Scientist: One arginine on this target, a cysteine methyltransferase from Galactobacter, is wrapped by the backbone of a loop in our 89-residue minibinder.

The target sequence is: MPAFPDPESIDEAVYRVLEAVPAGRVTSYGAVAELLGLSTPRRPAAAMRRAPDGLPWWRLIRADGTLPPTLLARAREHREREGTPHGTLGAQPSARWEPTPEEVDAILARLDELREPSA

The starting binder is: SEVDRNLAGLDEIFALPEDEEIDDANIERIIERLERMTALIENGEADAVSVERVEDYVPELDYLHDSYPKNPRLVRAIDRLYRAVAAAQ

Predicted complex (target, then binder):
Amino acid sequence: MPAFPDPESIDEAVYRVLEAVPAGRVTSYGAVAELLGLSTPRRPAAAMRRAPDGLPWWRLIRADGTLPPTLLARAREHREREGTPHGTLGAQPSARWEPTPEEVDAILARLDELREPSA
Amino acid sequence: SEVDRNLAGLDEIFALPEDEEIDDANIERIIERLERMTALIENGEADAVSVERVEDYVPELDYLHDSYPKNPRLVRAIDRLYRAVAAAQ
Repeated sequence: MPAFPDPESIDEAVYRVLEAVPAGRVTSYGAVAELLGLSTPRRPAAAMRRAPDGLPWWRLIRADGTLPPTLLARAREHREREGTPHGTLGAQPSARWEPTPEEVDAILARLDELREPSA
Repeated sequence: SEVDRNLAGLDEIFALPEDEEIDDANIERIIERLERMTALIENGEADAVSVERVEDYVPELDYLHDSYPKNPRLVRAIDRLYRAVAAAQ
């Protein structure tokens, strides 16, 4: 998988992956990094710190399924609206997004313009 | 404020190459910053704006929580800070 040409394109790719997570499902920093071919889950976390308003931030959680207590009430509203399987501290394992190879290919195809911004 | 200065200290560490893991010395510096901010918040020495700004760092702190599960000082420092912020709001 070719690298992205600059840091801003990596951030945008992270945001597009997060937007591709279906309502009612969740993913982790490591899963996003793996999908995009990034060397460490630190990179998606850095992108999320710069995230614009409107991203479905509640769909990106710790690997163990939890969220920090400062965000739990806000995330619960979204999880209840979307039907996300959850417990008291976060999402349940059944909520984990596991895209098919076809879904991954479709996501990556939509990211090609970030790798080749003009033709 | 002193919370803002500690957040700026975290920014310096998080500005290091984002595609690399954070070394042990910088993990220790992160722990010290988290512990200092927690003390300020618990003692009522932090303003509401600074406490709210801590939430901007949740993605990086959650990455650390996931990546260093066998560093109990780091995990505890993150969790204590989160509890202090939640209690102050």

Colleague: That is target R42, part of an arginine-rich site that also includes R43, R49, R50, R62 and R74. All the structures and binding outcomes here are computational estimates, and none has been measured. Each mutant is compared with the template, the best design so far.

Scientist: Take F14W in the binder's first helix, together with E60W in its third. Is the pair beneficial, detrimental or neutral?

Colleague: Detrimental, by prediction. Binder W14 keeps the backbone hydrogen bond to target R42 and adds packing against A45 and A46. But where binder E60 rests against target A46 and R49, W60 only grazes A45, and binder E18 loses its salt bridge to target R50. The bulky rings may disturb the fit, though neither swap can be blamed alone.

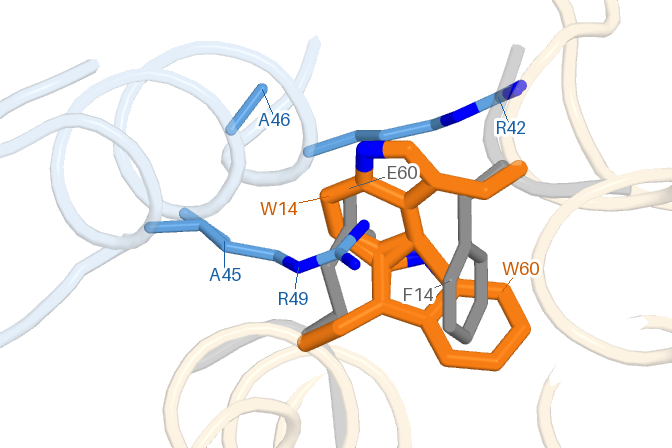
F14W and E60W, with old side chains in gray, new ones in orange, and target R42, A45, A46 and R49 in blue. Throughout, dashed lines are the polar contacts of just the one model drawn; the discussion ignores those that don't recur across predictions.

Scientist: Does P17Y, in the binder's loop, make a better binder?

Colleague: No, it is predicted to make a worse one. The backbone bond from this position to target R42 survives, but those from binder L16 to target R42 and binder D19 to target S39 disappear. Proline restricts the backbone, so it may hold the loop in a shape that lines up its neighbours.

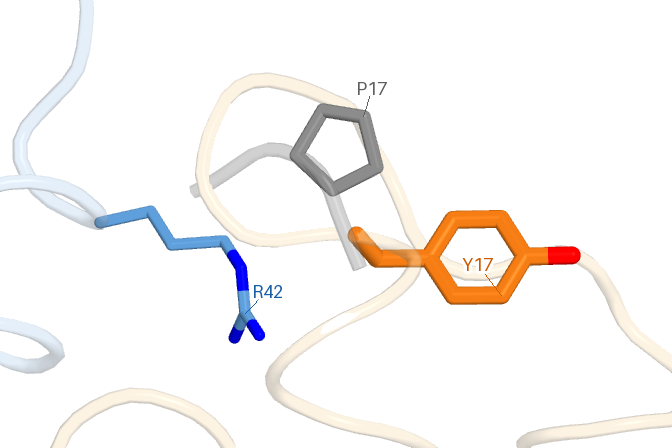
P17Y beside target R42, with the old binder laid onto the new pose.

Scientist: After Y63Q in the third helix, how does the mutant compare with the template?

Colleague: It is predicted to bind far better, and becomes the template. The glutamine keeps the tyrosine's packing against target P41, R42 and A45 and also reaches Y29. Binder E18 gains a backbone hydrogen bond to target T40, while giving up packing on R42. A slimmer, flexible polar side chain probably fits this spot more easily than a rigid ring.

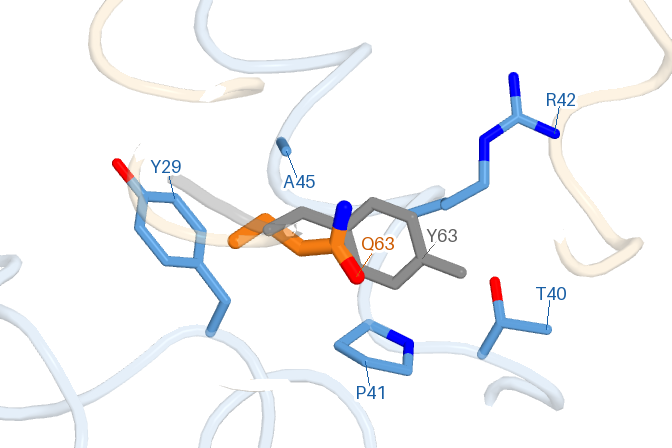
Y63Q among target Y29, T40, P41, R42 and A45.

Scientist: Is binding impaired by D62M, next door on the binder?

Colleague: Yes, predicted binding is impaired, so the aspartate stays. In this template, binder D62 simply lies against target R62. Methionine keeps that contact and adds target Y29, I61 and P68. An acid may suit the positive surroundings better, but the contacts themselves don't explain the decline.

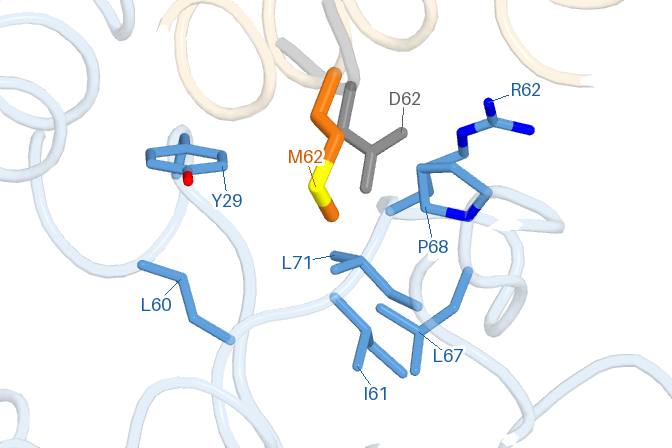
D62M with target Y29, I61, R62 and P68 among the surrounding residues.

Scientist: Which label fits E20K with E21D, both in the binder's loop?

Colleague: Neutral, in the predictions. Binder K20 retains the backbone bond to target R42, which may be why reversing the charge is tolerated. Binder D21 forms a hydrogen bond to target T40, which E21 hardly reaches, while binder E18 loses its own bond there. Neither swap is kept.

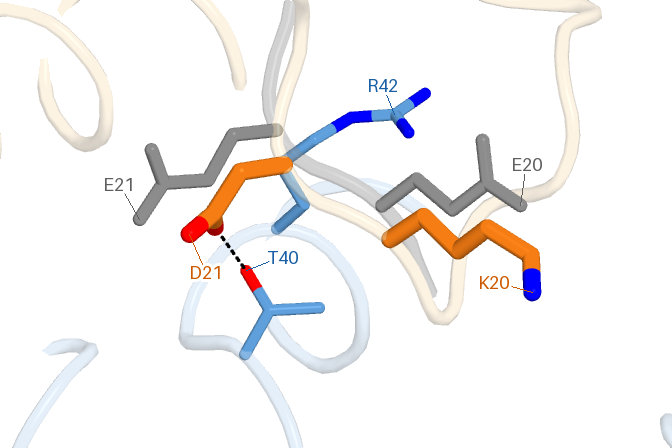
E20K and E21D near target T40 and R42.

Scientist: Does E20Q on its own improve the binder?

Colleague: No, its modelled binding is no different, and the template stands. The backbone bond to target R42 persists again, and binder D56 picks up one to target R49. Position 20 seems to work through its main chain, with little need for a negative charge.

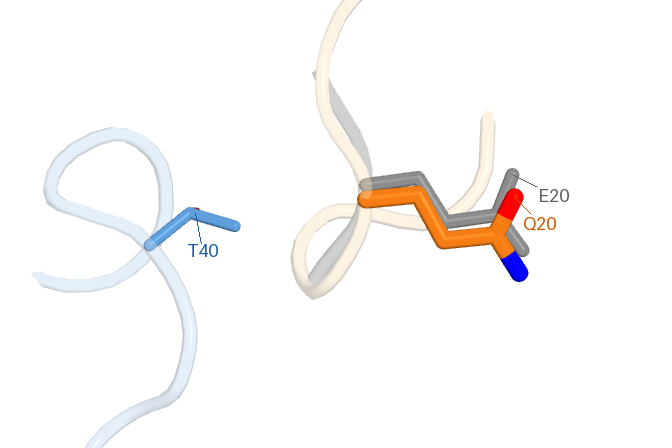
E20Q shown with target T40.

Scientist: How does the binder compare after Y82N, in its fourth helix?

Colleague: It is expected to bind better, and this mutant is the new template. The tyrosine lies against target P68 and P69, whereas asparagine keeps P68 and hydrogen-bonds to target R62. Elsewhere, binder V58 meets target P68, binder E55 bonds to target T70, and binder D56 makes a backbone bond to target R49. Removing the large ring may let the neighbouring helix settle against the target.

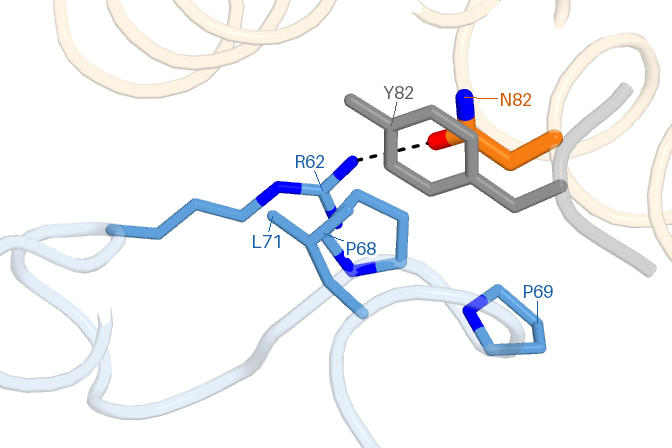
Y82N beside target R62, P68, P69 and L71.

Scientist: On this template, does D62M impair binding?

Colleague: No, here predicted binding is preserved, though the swap isn't adopted. Methionine again touches target Y29, I61, R62 and P68, this time replacing an aspartate that packs against R62 and P68 and forms a salt bridge with R62. Added packing may offset the lost charge pair. The same swap can evidently fare differently as its surroundings change.

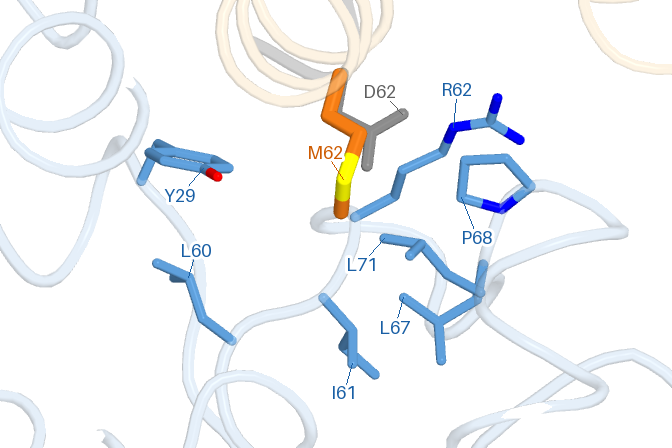
D62M in the binder carrying N82, near target Y29, I61, R62 and P68.

Scientist: Would you call D56E, in the third helix, beneficial, detrimental or neutral?

Colleague: Neutral, as computed, so the template is unchanged. Binder D56 has a backbone hydrogen bond to target R49, while the longer glutamate makes only glancing contact. That bond appears to be dispensable.

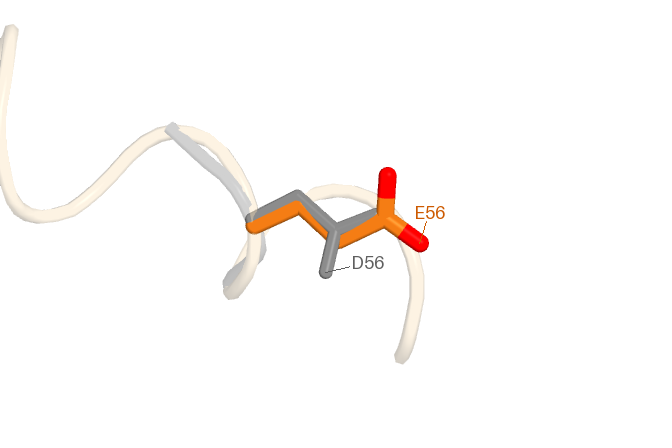
D56E, with no target residue close enough to be drawn.

Scientist: Do V58Y in the third helix and N82S in the fourth make a better binder?

Colleague: Yes, they are predicted to, and both go into the template. Binder Y58 keeps the valine's contact with target P68 and extends to L71. Binder S82 stays against P68 but lacks the asparagine's bond to target R62, and binder E55 gains a salt bridge to target R74. An aromatic ring plausibly suits that nonpolar proline and leucine patch, but the swaps come together and can't be credited separately.

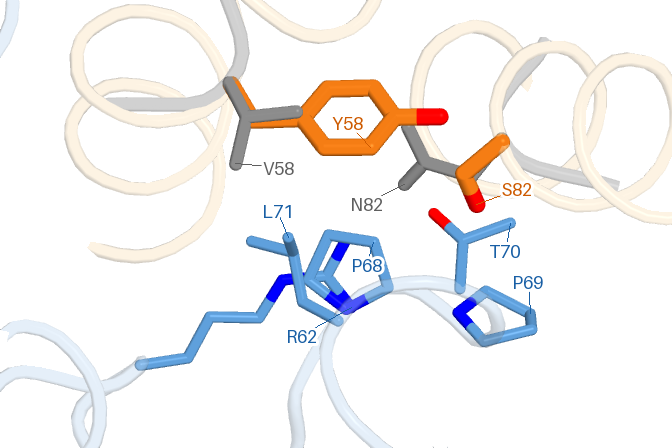
V58Y and N82S with target R62, P68, P69, T70 and L71.

Scientist: With D62Y in the third helix and A86L in the fourth, how does binding compare?

Colleague: It is predicted to be far worse, and both are dropped. Binder Y62 still lies against target R62 and P68 but cannot make the salt bridge. Binder L86 touches target T70, where alanine touches P69, and the bridge from binder E55 to target R74 is lost. Extra bulk and lost charge pairing may both contribute. Since methionine is tolerated at binder position 62 in the previous template, losing that aspartate's bridge is unlikely to be the whole story.

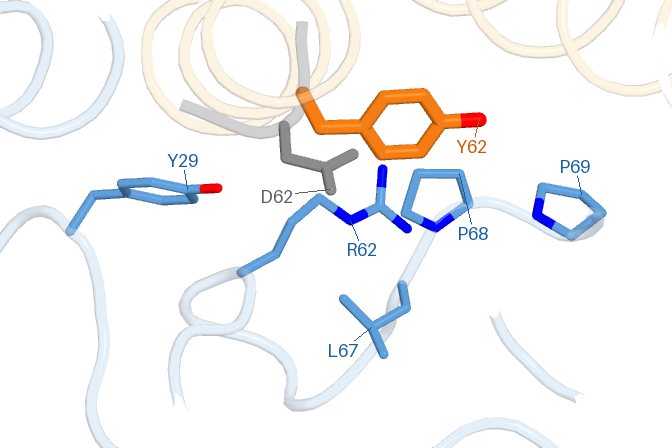
D62Y near target Y29, R62, L67, P68 and P69.

Scientist: Is binding impaired by L16Q in the loop?

Colleague: No, it holds up in the model. Binder L16 has a backbone bond to target R42, and glutamine only brushes that arginine. The rest of the loop may be enough to hold it. The template keeps its leucine.

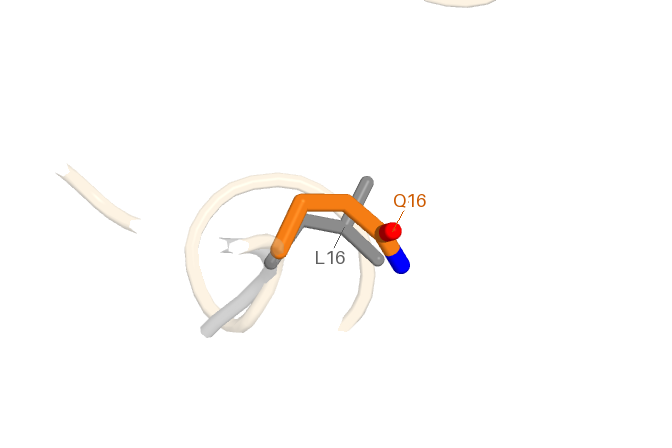
L16Q, with no target residue within drawing distance.

Scientist: Back in the third helix, what label does D56Q get?

Colleague: Its predicted effect is neutral, and it isn't carried forward. Like glutamate, glutamine gives up the backbone bond and scarcely meets target R49. It also removes the charge, so neither feature of binder D56 looks essential.

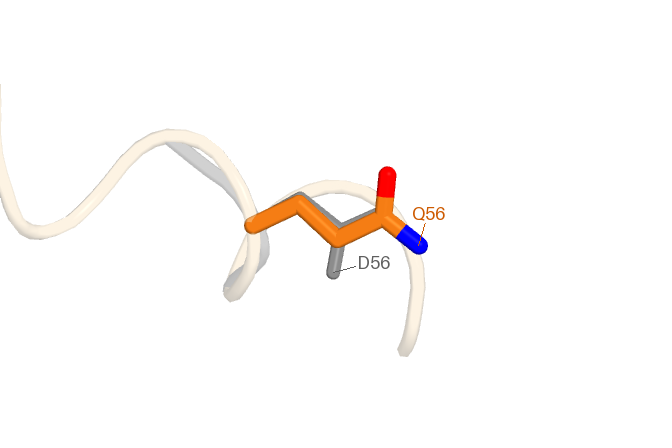
D56Q, with no target residue near enough to show.

Scientist: Does F14D, in the first helix, make the binder better?

Colleague: No, far worse by prediction, so phenylalanine stays. The aspartate forms a salt bridge with target R49 but loses the backbone bond to R42. Binder L16 loses its bond to R42 too, and binder E18 loses its bridge to target R43 and its packing on A46. I infer that the small charged residue unsettles the adjoining loop, at a cost the new bridge cannot repay.

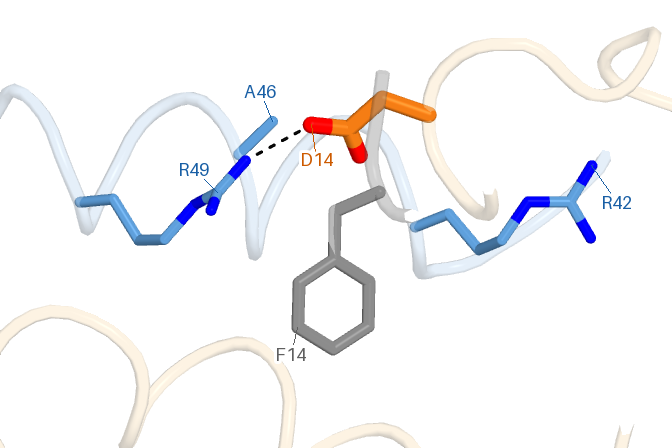
F14D beside target R42, A46 and R49.

Scientist: How does a mutant with E60S in the third helix and D79H in the fourth compare?

Colleague: It is expected to bind comparably, leaving the template as it is. Binder E60 forms a salt bridge with target R49, and binder D79 with target R62, while their replacements hardly reach those arginines. Perhaps they can be spared because the same arginines also pair with binder D11 and D62, respectively.

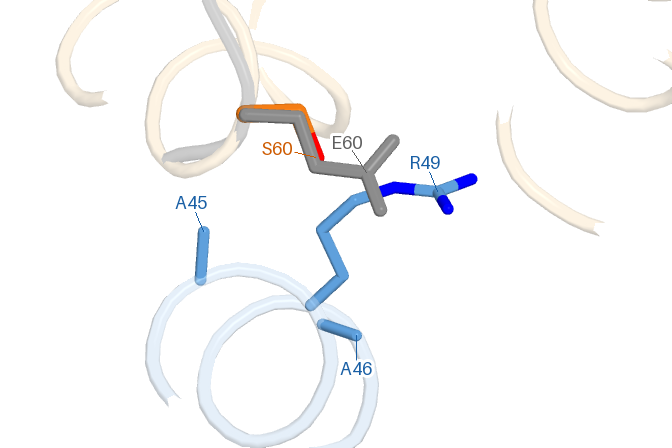
E60S with target A45, A46 and R49.

Scientist: Does A86Y, in the fourth helix, impair binding?

Colleague: No, computed binding is preserved, and the alanine is retained. Tyrosine keeps the contact with target P69 and adds T70. Binder Q89 gains a hydrogen bond to target T70 as binder E55 loses one. There seems to be room for a large residue here, but little reward.

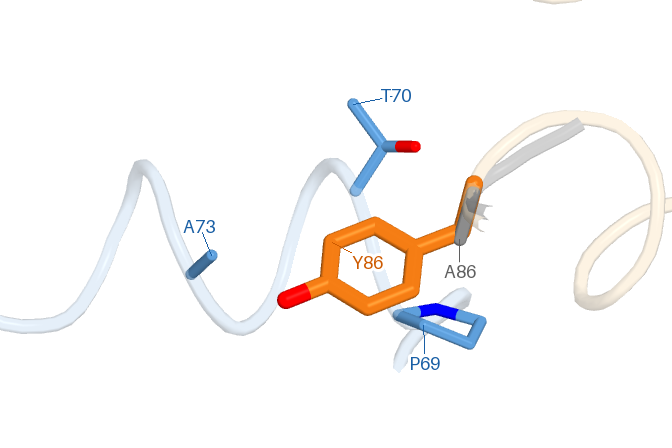
A86Y near target P69, T70 and A73.

Scientist: Which design is best overall?

Colleague: The one carrying V58Y, Y63Q and Y82S, the last reached by way of asparagine. It is predicted to bind far better than the start, with a confidently modelled interface.

Its sequence is: SEVDRNLAGLDEIFALPEDEEIDDANIERIIERLERMTALIENGEADAVSVERVEDYYPELDQLHDSYPKNPRLVRAIDRLSRAVAAAQ

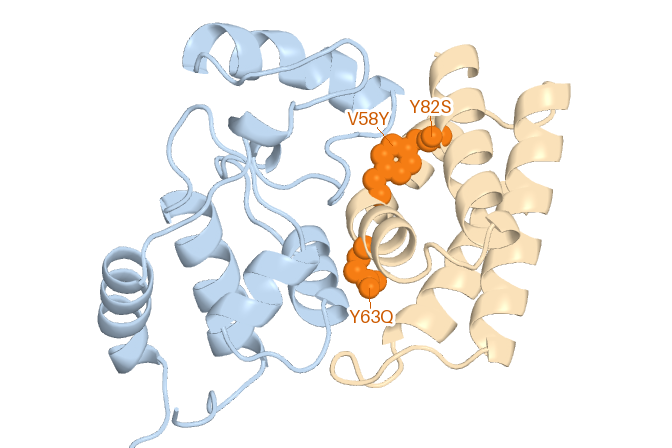
The whole final complex, with the target pale blue, the binder pale orange, and the changed side chains Y58, Q63 and S82 as orange spheres.

Scientist: So what does this target want from a binder?

Colleague: The predictions favor a loop whose backbone surrounds target R42, supported by binder F14 and P17, with binder E18 pairing with target R43 and R50. At binder position 63 they favor glutamine over tyrosine against target Y29, P41, R42 and A45, the clearest gain from a single swap. Around target P68 and L71, they favor an aromatic residue at binder position 58 combined with a small polar one at 82. Aspartate is the safest choice tried at binder position 62, facing target R62.

Binder positions 16, 20, 21, 56, 60, 79 and 86 each tolerate some change. The predictions argue against tyrosine at 17, aspartate at 14, tryptophans at both 14 and 60, and D62Y with A86L. Even on a surface this rich in arginine, they give no reason to add an acid or extra packing at the expense of the loop's hold on target R42.